Biochemist: The starting design is an antibody Fv against a DUF1491 family protein from Alphaproteobacteria.

Target: MNQIRSEFWVQALLRRAEVAGAMGGVVRKGDVDAGAVLVRVSRLDGTSNFYVPARDMDGHRIWIQPLGPEPVEDERLNTYCDRRLEDDPDIWVVEIEDRSGRHFLTEPVEA

Starting Fv: VH: QVQLVQSGAEVKKPGASVKVSCKAFGYTFTSSAIHWVRQAPGQGLEWVGWISIRRGTTNYAQKFQGRVTMTRDTSISTAYMELSRLRSDDTAVYYCARSREFFPVPDIWGQGTMVTVSS VL: DIQMTQSPSSVSASVGDRVTIACRASESNTYSPNWYQQRPGKAPQLLIYAASTLYSGVPSRFSGSGSGTDFTLTINSLQPEDFATYYCQQEKRFVFTFGGGTKLEIK

Co-folded model of the target and the binder:
């Protein structure tokens, strides 16, 4: 199975969001080939849902919410992202704007 | 099932070194970090440091800087902690614990390895 | 490094009681602490992450709350298996710090 480039994967995510009427953009560009992608969904009220990549037992991509399943204050999320970028400058941060919190990810979110 | 299995108990003399292993099962080892946490008899938990498995980068608690080395061998899904210049107050159970990449929460713990440093 | 101070260091309680354990961080942090349970002779187990989110499989009688520097773990309706030592833990800049622990004993 071929891995797609991170840049293309991000473009595809943002296009899915746009088709559904949700604006989005790249907050921080990472490594175009293999950078991990952190996804924030702005609720447009100063809070966001937040998703990071993980792998299940079979090695398939899943998403987890390291700050919990409820929307978190944007300042708290900004601090989290800044710290991860200090450790790994290759990561991407992508934001989707949607009042209902739709993320448009195609892989499971771990409960 | 997801688990961490640690090497057996060690008895050492002051000034020696010890190397404890932590073998991972049932998850993608390279998409994780391994923390080392110790507990002296009757005492609380003390974080020693961690290693990112994918990157091999480490961060050690200041108390252990210069005495601890954390490594991994991805071919056998095993992490190691080596502590040198042992003192009697290094006597403790040493735990390894996994956190998933981008989720820095130690969520799966090994059974612990007793290290005894006799004076 | 963040220092984490727990209180009380021990508490005696009966089955069915409600118990609250406090944890104070030495500085304000936008991250929120995790809570661990350690039964005698066993490795710690994660109960709560991000101050208030129950880890998978943890009973709903456990809850966490707080913000800024002051956080609490509450156990409603204590069960026999809850008699253990509890630790808060926090991370800042990849440095992890545990509180001193609170031993919960049967009265």
């Amino acid at each position: 199975m071929n891995q797609i480039r991170s840049e293309f994967w991000v473009q595809a995510l943002l296009r899915r969001a746009e088709v559904a009427g949700a604006m989005g953009g790249v907050v921080r560009k990472g490594d175009v080939d293999a950078g991990a992608v952190l996804v924030r969904v702005s609720r447009l009220d100063g809070t966001s849902n937040f998703y990071v990549p993980a792998r299940d037992m079979d090695g398939h991509r899943i998403w987890i919410q390291p700050l919990g399943p409820e929307p978190v204050e944007d300042e708290r999320l900004n601090t989290y992202c800044d710290r991860r970028l200090e450790d790994d400058p290759d990561i991407w941060v992508v934001e989707i704007e949607d009042r209902s919190g739709r993320h448009f990810l195609t892989e499971p979110v771990e409960a | 099932q997801v688990q961490l299995v640690q090497s057996g108990a060690e008895v050492k003399k002051p000034g020696a070194s010890v190397k404890v292993s932590c073998k991972a099962f049932g998850y993608t080892f390279t998409s994780s970090a391994i923390h080392w946490v110790r507990q002296a008899p009757g005492q609380g938990l003390e974080w020693v440091g961690w290693i990112s498995i994918r990157r091999g980068t480490t961060n050690y608690a200041q108390k252990f800087q210069g005495r601890v080395t954390m490594t991994r061998d991805t071919s056998i899904s095993t992490a190691y902690m080596e502590l040198s210049r042992l003192r009697s107050d290094d006597t403790a159970v040493y735990y390894c614990a996994r956190s998933r990449e981008f989720f820095p929460v130690p969520d799966i713990w090994g059974q612990g390895t007793m290290v005894t440093v006799s004076s | 490094d963040i220092q984490m101070t727990q209180s009380p260091s021990s508490v005696s309680a009966s089955v069915g009681d409600r118990v609250t354990i406090a944890c104070r961080a030495s500085e304000s942090n936008t991250y929120s602490p995790n809570w661990y349970q350690q039964r005698p002779g066993k490795a710690p187990q994660l109960l709560i992450y991000a101050a208030s989110t129950l880890y998978s499989g943890v009973p709903s009688r456990f809850s966490g709350s707080g913000s800024g520097t002051d956080f609490t773990l509450t156990i409603n309706s204590l069960q026999p298996e809850d008699f253990a030592t509890y630790y808060c833990q926090q991370e800042k800049r990849f440095v992890f710090t545990f509180g001193g622990g609170t031993k919960l004993e049967i009265k």

With each chain numbered sequentially, how does it sit?

Structural biologist: Heavy-chain CDR3 lies against a largely hydrophobic patch on the target's strands, and heavy-chain Arg54 and Arg55 pair with target Asp88. The light chain meets a helix bearing target Arg76, Tyr80, Arg83 and Arg84. All structures and binding effects here are computed, and experiments would be needed to confirm them.

Biochemist: Heavy-chain Arg100 rests against target Ile64 and forms a salt bridge with Glu110. Is Arg100Asn better, worse or equivalent?

Structural biologist: A far worse binder, by prediction. No reliable pose emerges, so there are no new contacts to interpret. Asparagine may be too short to reach the target usefully. The starting design remains the baseline.

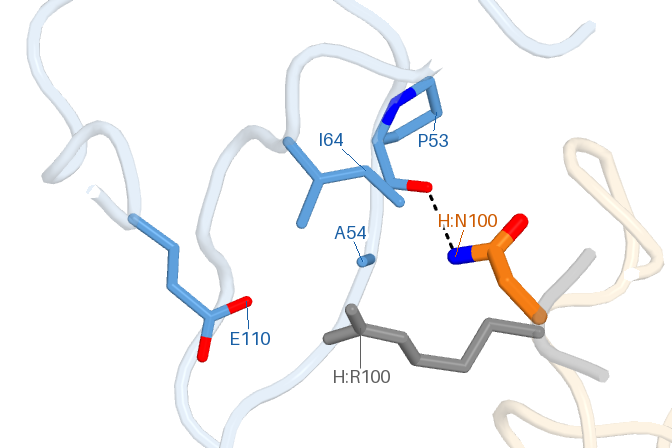
Heavy-chain Arg100Asn, with the old side chain gray, the new one orange, and target Pro53, Ala54, Ile64 and Glu110 blue. These views use one predicted model apiece and draw its polar contacts as dashes; only those that persist from model to model count as bonds in the text.

Biochemist: Light-chain Glu91 pairs with target Arg83 and Arg84. Would Glu91Asp strengthen the grip?

Structural biologist: No, predicted binding stays roughly where it was, and the baseline stands. The shorter aspartate makes no stable target contact, which suggests those salt bridges contribute little net binding here.

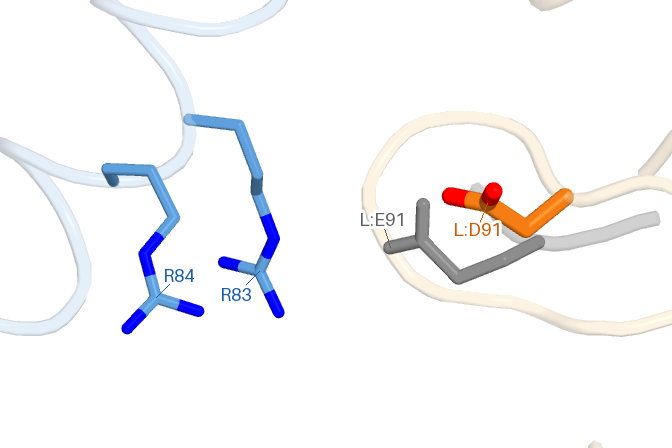
Light-chain Glu91Asp beside target Arg83 and Arg84.

Biochemist: Heavy-chain Arg55 pairs with target Asp88, while light-chain Tyr49 grazes target Gln65, Pro66 and Gly68. With Arg55Tyr and Tyr49Arg, does the binder hold on differently?

Structural biologist: Yes, it is predicted to lose much of its hold, so neither is kept. Its placement becomes uncertain. Removing a positive charge beside an acidic loop could be responsible, but the two mutations aren't separated.

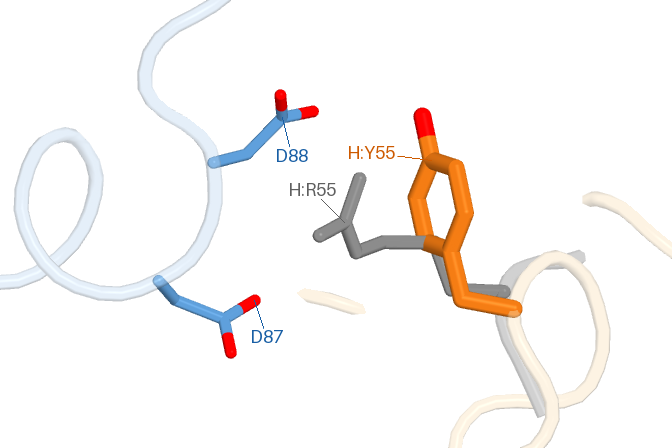
Heavy-chain Arg55Tyr, laid onto the baseline pose, near target Asp87 and Asp88.

Biochemist: Heavy-chain Phe103, in CDR3, lies against target Ile64 and Pro66. How would you describe the impact of Phe103Leu?

Structural biologist: Negative, the prediction says, so phenylalanine stays. Leucine touches the same two residues, so the contacts alone don't explain it. In these surroundings, the broader ring may fill the space better.

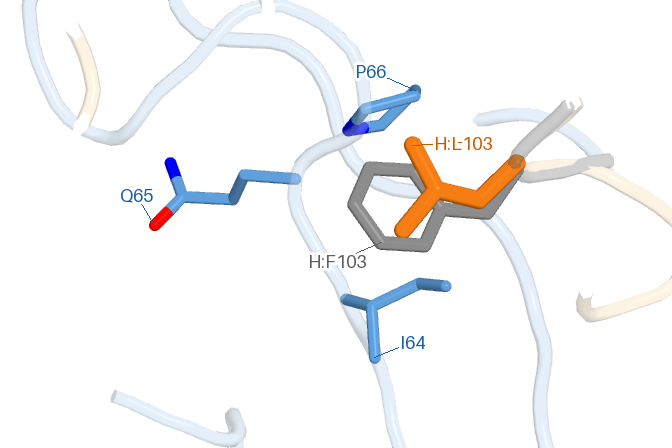
Heavy-chain Phe103Leu with target Ile64, Gln65 and Pro66.

Biochemist: Evaluate heavy-chain Phe103Leu together with light-chain Arg93Asn and Phe94Lys. In light-chain CDR3, Arg93 contacts target Arg83 and pairs with Glu86, while Phe94 leans on target Asp87.

Structural biologist: Equivalent in predicted binding, so the baseline is unchanged. Leucine retains target Ile64 and Pro66, asparagine only brushes Arg83, and lysine forms a salt bridge with Asp87. The light-chain mutations may offset the leucine's cost, perhaps by easing repulsion near target Arg83 and adding a charge pair.

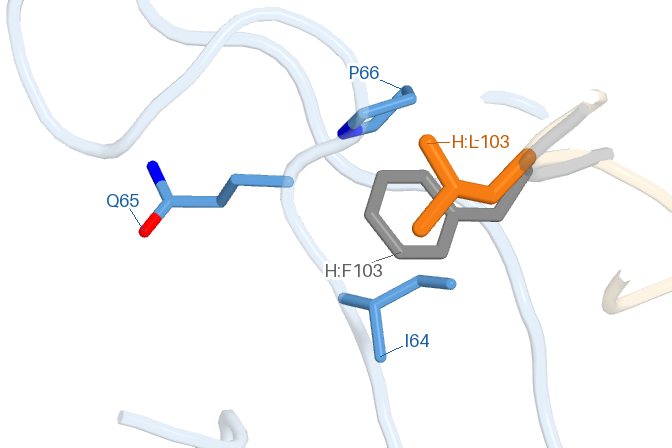
Heavy-chain Phe103Leu in the combined variant, near target Ile64, Gln65 and Pro66.

Biochemist: Would heavy-chain Thr57Asn and Arg100Val, plus light-chain Tyr49Trp, tighten the grip? The threonine skims target Asp87, the arginine meets Ile64 and Glu110, and the tyrosine grazes the loop around Pro66.

Structural biologist: No, the modelled grip is far weaker, and all three are dropped. There is no dependable pose. Valine, like asparagine, may lack the reach needed at heavy-chain position 100, though the other mutations could also hurt.

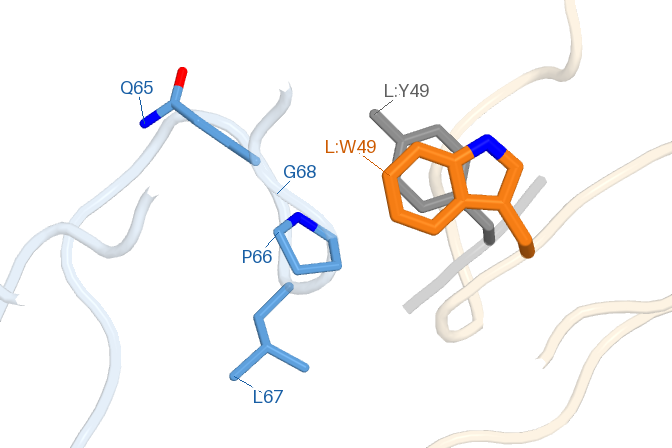
Light-chain Tyr49Trp beside target Gln65, Pro66, Leu67 and Gly68.

Biochemist: Does swapping in light-chain Thr30Ile, Tyr55Val and Phe94Lys change the hold? The CDR1 threonine hydrogen-bonds to target Arg76 and Thr79, the tyrosine has no regular partner, and the phenylalanine touches target Asp87.

Structural biologist: Not really; predicted binding is about the same, and none carries forward. Isoleucine rests on target Thr79 without the hydrogen bonds, valine stays out of contact, and lysine pairs with target Asp87. Gains and losses may cancel.

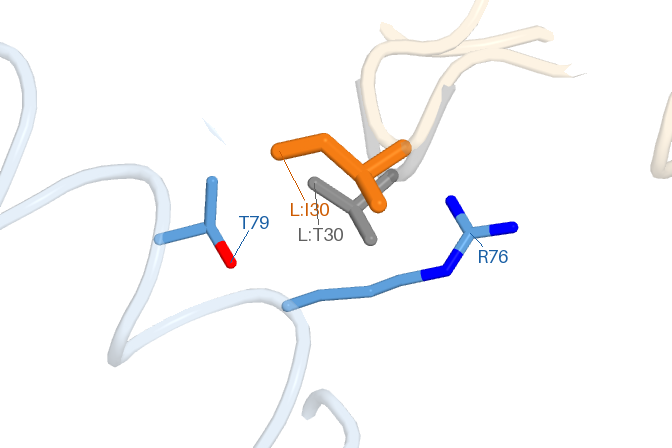
Light-chain Thr30Ile with target Arg76 and Thr79.

Biochemist: What impact does heavy-chain Arg100Gln have, replacing the arginine that meets target Ile64 and Glu110?

Structural biologist: Positive, by prediction, and this variant becomes the baseline. Glutamine sits against target Ala54 and hydrogen-bonds to the backbone of target Arg55, while heavy-chain Ile108 gains contact with target Met57. So the positive charge appears dispensable. Glutamine is one methylene longer than asparagine, which plausibly lets its amide reach a backbone that the shorter residue cannot.

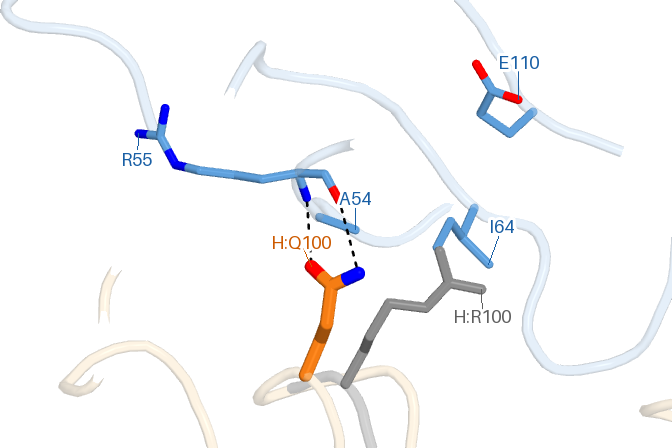
Heavy-chain Arg100Gln among target Ala54, Arg55, Ile64 and Glu110.

Biochemist: Evaluate heavy-chain Gly26Ala, Glu101Arg and Phe102Asn. The glycine brushes target Met57, the glutamate sits near like-charged Asp88, and the phenylalanine nestles among target Ala36, Leu38, Val52, Pro53 and Ile91.

Structural biologist: A far worse binder, as computed, and the baseline stays. The complex has no convincing arrangement. Putting a small polar residue into that hydrophobic pocket is my main suspect, although this variant doesn't isolate it.

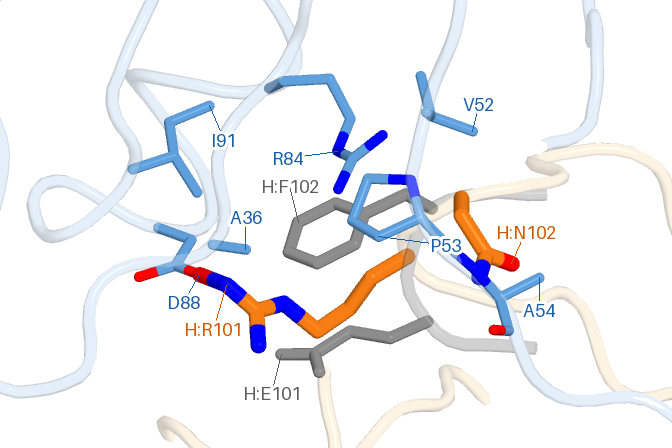
Heavy-chain Phe102Asn and Glu101Arg near target Ala36, Val52, Pro53, Asp88 and Ile91.

Biochemist: Would heavy-chain Ser31Asp and Ile53Ala, with light-chain Phe94Lys, strengthen binding? Neither heavy-chain residue has a lasting contact, and the phenylalanine now lies against target Arg83, Arg84 and Asp87.

Structural biologist: No, expected binding stays about level, so none is adopted. Aspartate just reaches target Arg55, alanine makes no stable contact, and lysine pairs with target Asp87. Exchanging packing for that salt bridge may be an even trade.

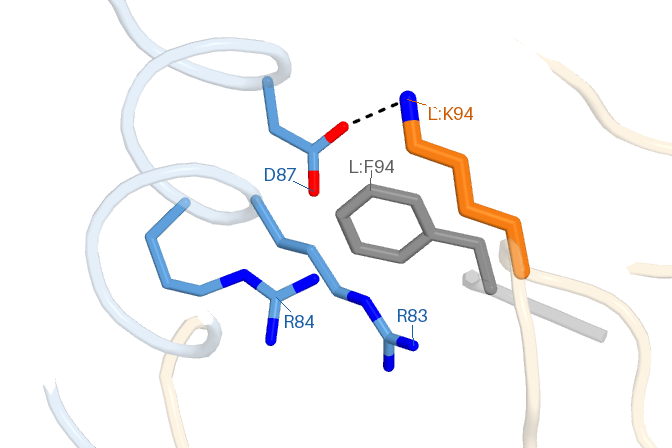
Light-chain Phe94Lys with target Arg83, Arg84 and Asp87.

Biochemist: Heavy-chain Arg55 pairs with target Asp88 and hydrogen-bonds to the Asp87 backbone, while heavy-chain Phe102 fills the pocket. Do Arg55Ser and Phe102Tyr alter the hold?

Structural biologist: Yes, the predicted hold falls sharply, and both original residues stay. No trustworthy pose is found. Serine gives up the charge pair, and tyrosine may force a hydroxyl into a nonpolar space; either could explain it.

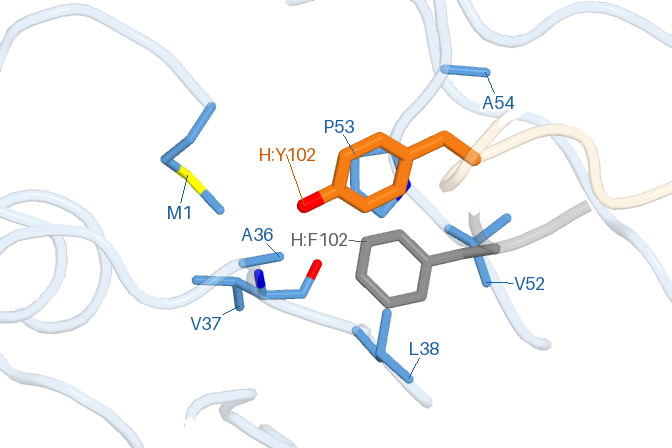
Heavy-chain Phe102Tyr, laid onto the baseline pose, among target Ala36, Leu38, Val52 and Pro53.

Biochemist: How would you describe the effect of light-chain Thr30Glu with Phe94Lys? The threonine contacts target Arg76 and Thr79, and the phenylalanine contacts target Arg83, Arg84 and Asp87.

Structural biologist: Favorable in the prediction, so both join heavy-chain Gln100 in the baseline. Glutamate keeps a backbone hydrogen bond with target Arg76, lies along Thr79, Tyr80 and Arg83, and forms a salt bridge with Arg83. Lysine merely grazes that arginine. An acid suits this basic helix, so glutamate is the likelier contributor, but it isn't tested alone.

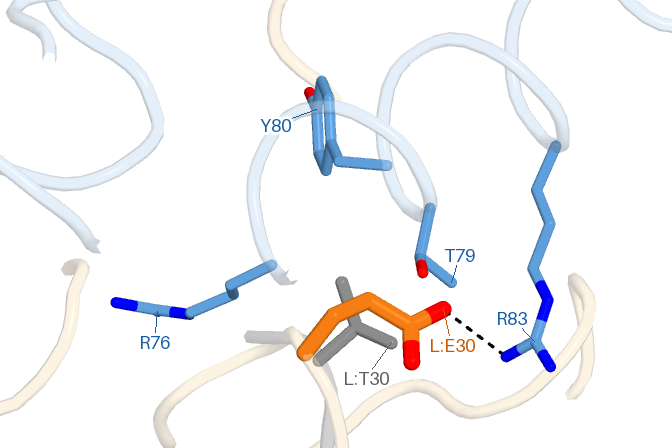
Light-chain Thr30Glu beside target Arg76, Thr79, Tyr80 and Arg83.

Biochemist: Heavy-chain Phe103 still touches target Ile64 and Pro66, and light-chain Lys92 has no consistent partner. Is Phe103Leu with Lys92Tyr better, worse or equivalent?

Structural biologist: A worse binder, as modelled, so neither is retained. Leucine keeps both neighbors, and tyrosine only skims target Arg83. Light-chain Tyr31 gains a hydrogen bond to target Arg84, and light-chain Lys94 pairs with target Asp87, but these apparently don't make up for losing the phenylalanine.

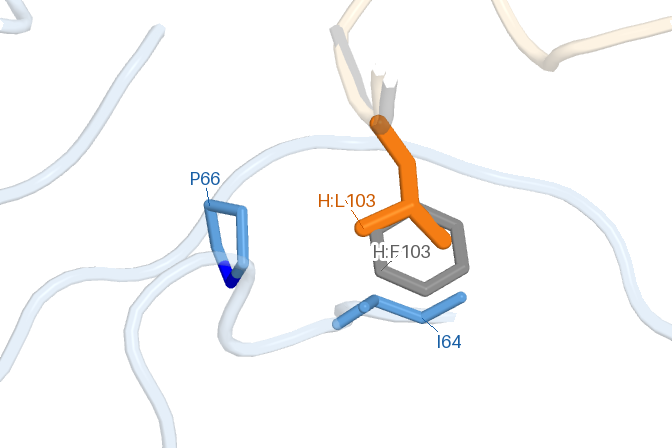
Heavy-chain Phe103Leu near target Ile64 and Pro66.

Biochemist: Would heavy-chain Phe103Leu alone, at that same patch, strengthen this baseline's grip?

Structural biologist: No, it greatly weakens the predicted grip, and the baseline holds. Leucine again touches target Ile64 and Pro66, and the light chain even gains contacts. The size of the loss isn't explained by which residues touch.

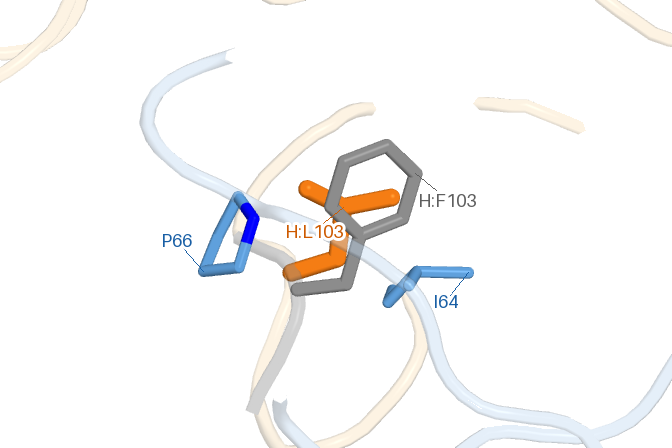
The single mutation heavy-chain Phe103Leu with target Ile64 and Pro66.

Biochemist: Light-chain Glu30 lies along the helix and pairs with target Arg83. If we swap in Glu30Ile, does the hold change?

Structural biologist: Yes, it is expected to loosen, so glutamate stays. Isoleucine touches target Arg76, Thr79 and Tyr80 but cannot form the salt bridge. Light-chain Ser32 and Ala50 also lose their contacts with target Arg76 and Leu67, respectively. This single mutation supports the idea that the negative charge helps.

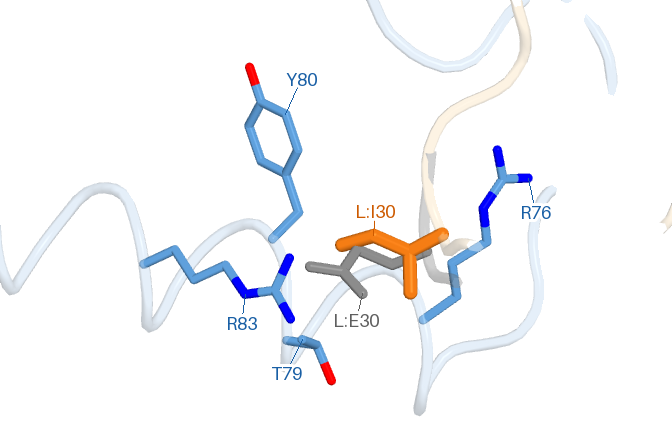
Light-chain Glu30Ile with target Arg76, Thr79, Tyr80 and Arg83.

Biochemist: What is the impact of heavy-chain Phe103Leu and Val105Phe with light-chain Ser32Asn? The old phenylalanine meets target Ile64 and Pro66, the valine has no stable contact, and the serine hydrogen-bonds to target Arg76.

Structural biologist: Positive, as computed, and all three enter the baseline. Leucine now lies against target Val52 and Ile64, while heavy-chain Pro104 takes over target Pro66. Light-chain Tyr31 gains target Leu67, and the asparagine only brushes target Arg76. Heavy-chain Phe105 makes no lasting target contact, but might reshape the loop so that leucine fits. The credit belongs to the combination, since neither companion mutation is isolated.

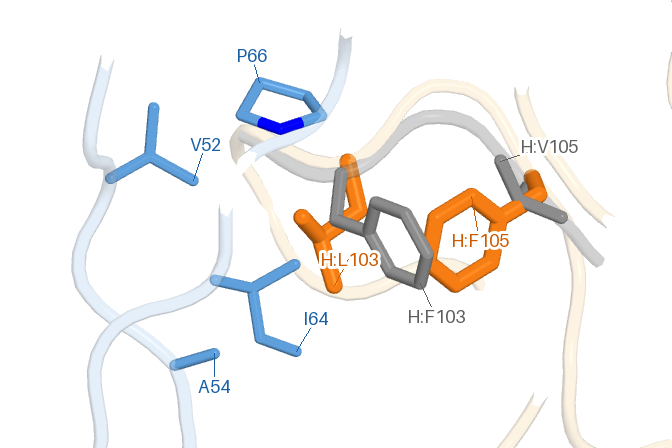
Heavy-chain Phe103Leu and Val105Phe near target Val52, Ala54, Ile64 and Pro66.

Biochemist: Light-chain Ala50 rests on target Leu67, and light-chain Glu91 currently pairs with target Arg84. Evaluate Ala50Leu with Glu91Tyr.

Structural biologist: A far worse binder, by prediction, so neither is kept. The variant has no well-defined placement. Both mutations add bulk, and since aspartate at light-chain position 91 is tolerated without salt bridges, crowding seems more plausible than the lost pairing alone.

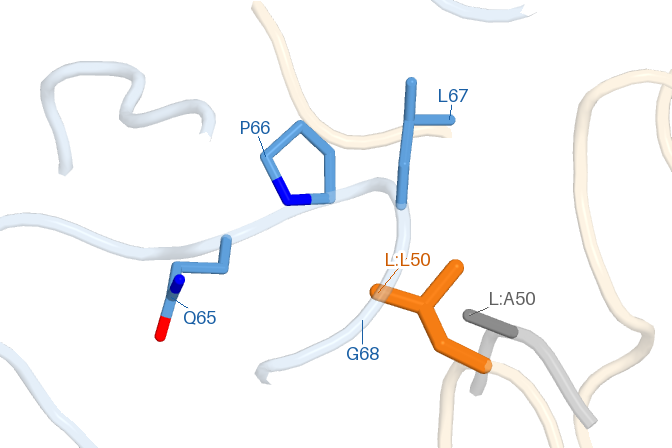
Light-chain Ala50Leu beside target Gln65, Pro66, Leu67 and Gly68.

Biochemist: Which design comes out best overall?

Structural biologist: The one carrying heavy-chain Arg100Gln, Phe103Leu and Val105Phe, with light-chain Thr30Glu, Ser32Asn and Phe94Lys. It is predicted to bind far better than the start, and its interface is modelled with confidence.

Final Fv: VH: QVQLVQSGAEVKKPGASVKVSCKAFGYTFTSSAIHWVRQAPGQGLEWVGWISIRRGTTNYAQKFQGRVTMTRDTSISTAYMELSRLRSDDTAVYYCARSQEFLPFPDIWGQGTMVTVSS VL: DIQMTQSPSSVSASVGDRVTIACRASESNEYNPNWYQQRPGKAPQLLIYAASTLYSGVPSRFSGSGSGTDFTLTINSLQPEDFATYYCQQEKRKVFTFGGGTKLEIK

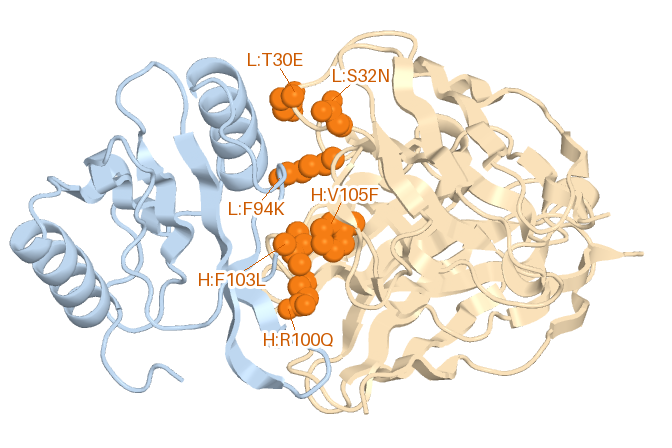
The final complex, with the target pale blue, the binder pale orange, and side chains that differ from the start as orange spheres.

Biochemist: So what does this target want from a binder?

Structural biologist: The predictions favor a hydrophobic center flanked by complementary charges. Heavy-chain Phe102 fills the pocket around target Leu38, Val52 and Ile91, with heavy-chain Leu103 and Pro104 covering the neighboring surface. At heavy-chain position 100 they favor glutamine, which can reach the target's backbone. On one flank, heavy-chain Arg54 and Arg55 face target Asp87, Asp88 and Asp90. On the other, light-chain Glu30 and Glu91 meet target Arg83 and Arg84, while the ring of light-chain Tyr31 lies against target Leu67 and Tyr80.

They argue against short side chains at heavy-chain position 100. Less directly, because those mutations come in groups, they discourage adding polarity at heavy-chain 102, removing the arginine at heavy-chain 55, or adding bulk at light-chain 50 and 91. At heavy-chain 103, context decides: leucine alone lowers predicted binding, and it is favored only alongside heavy-chain Phe105 and light-chain Asn32.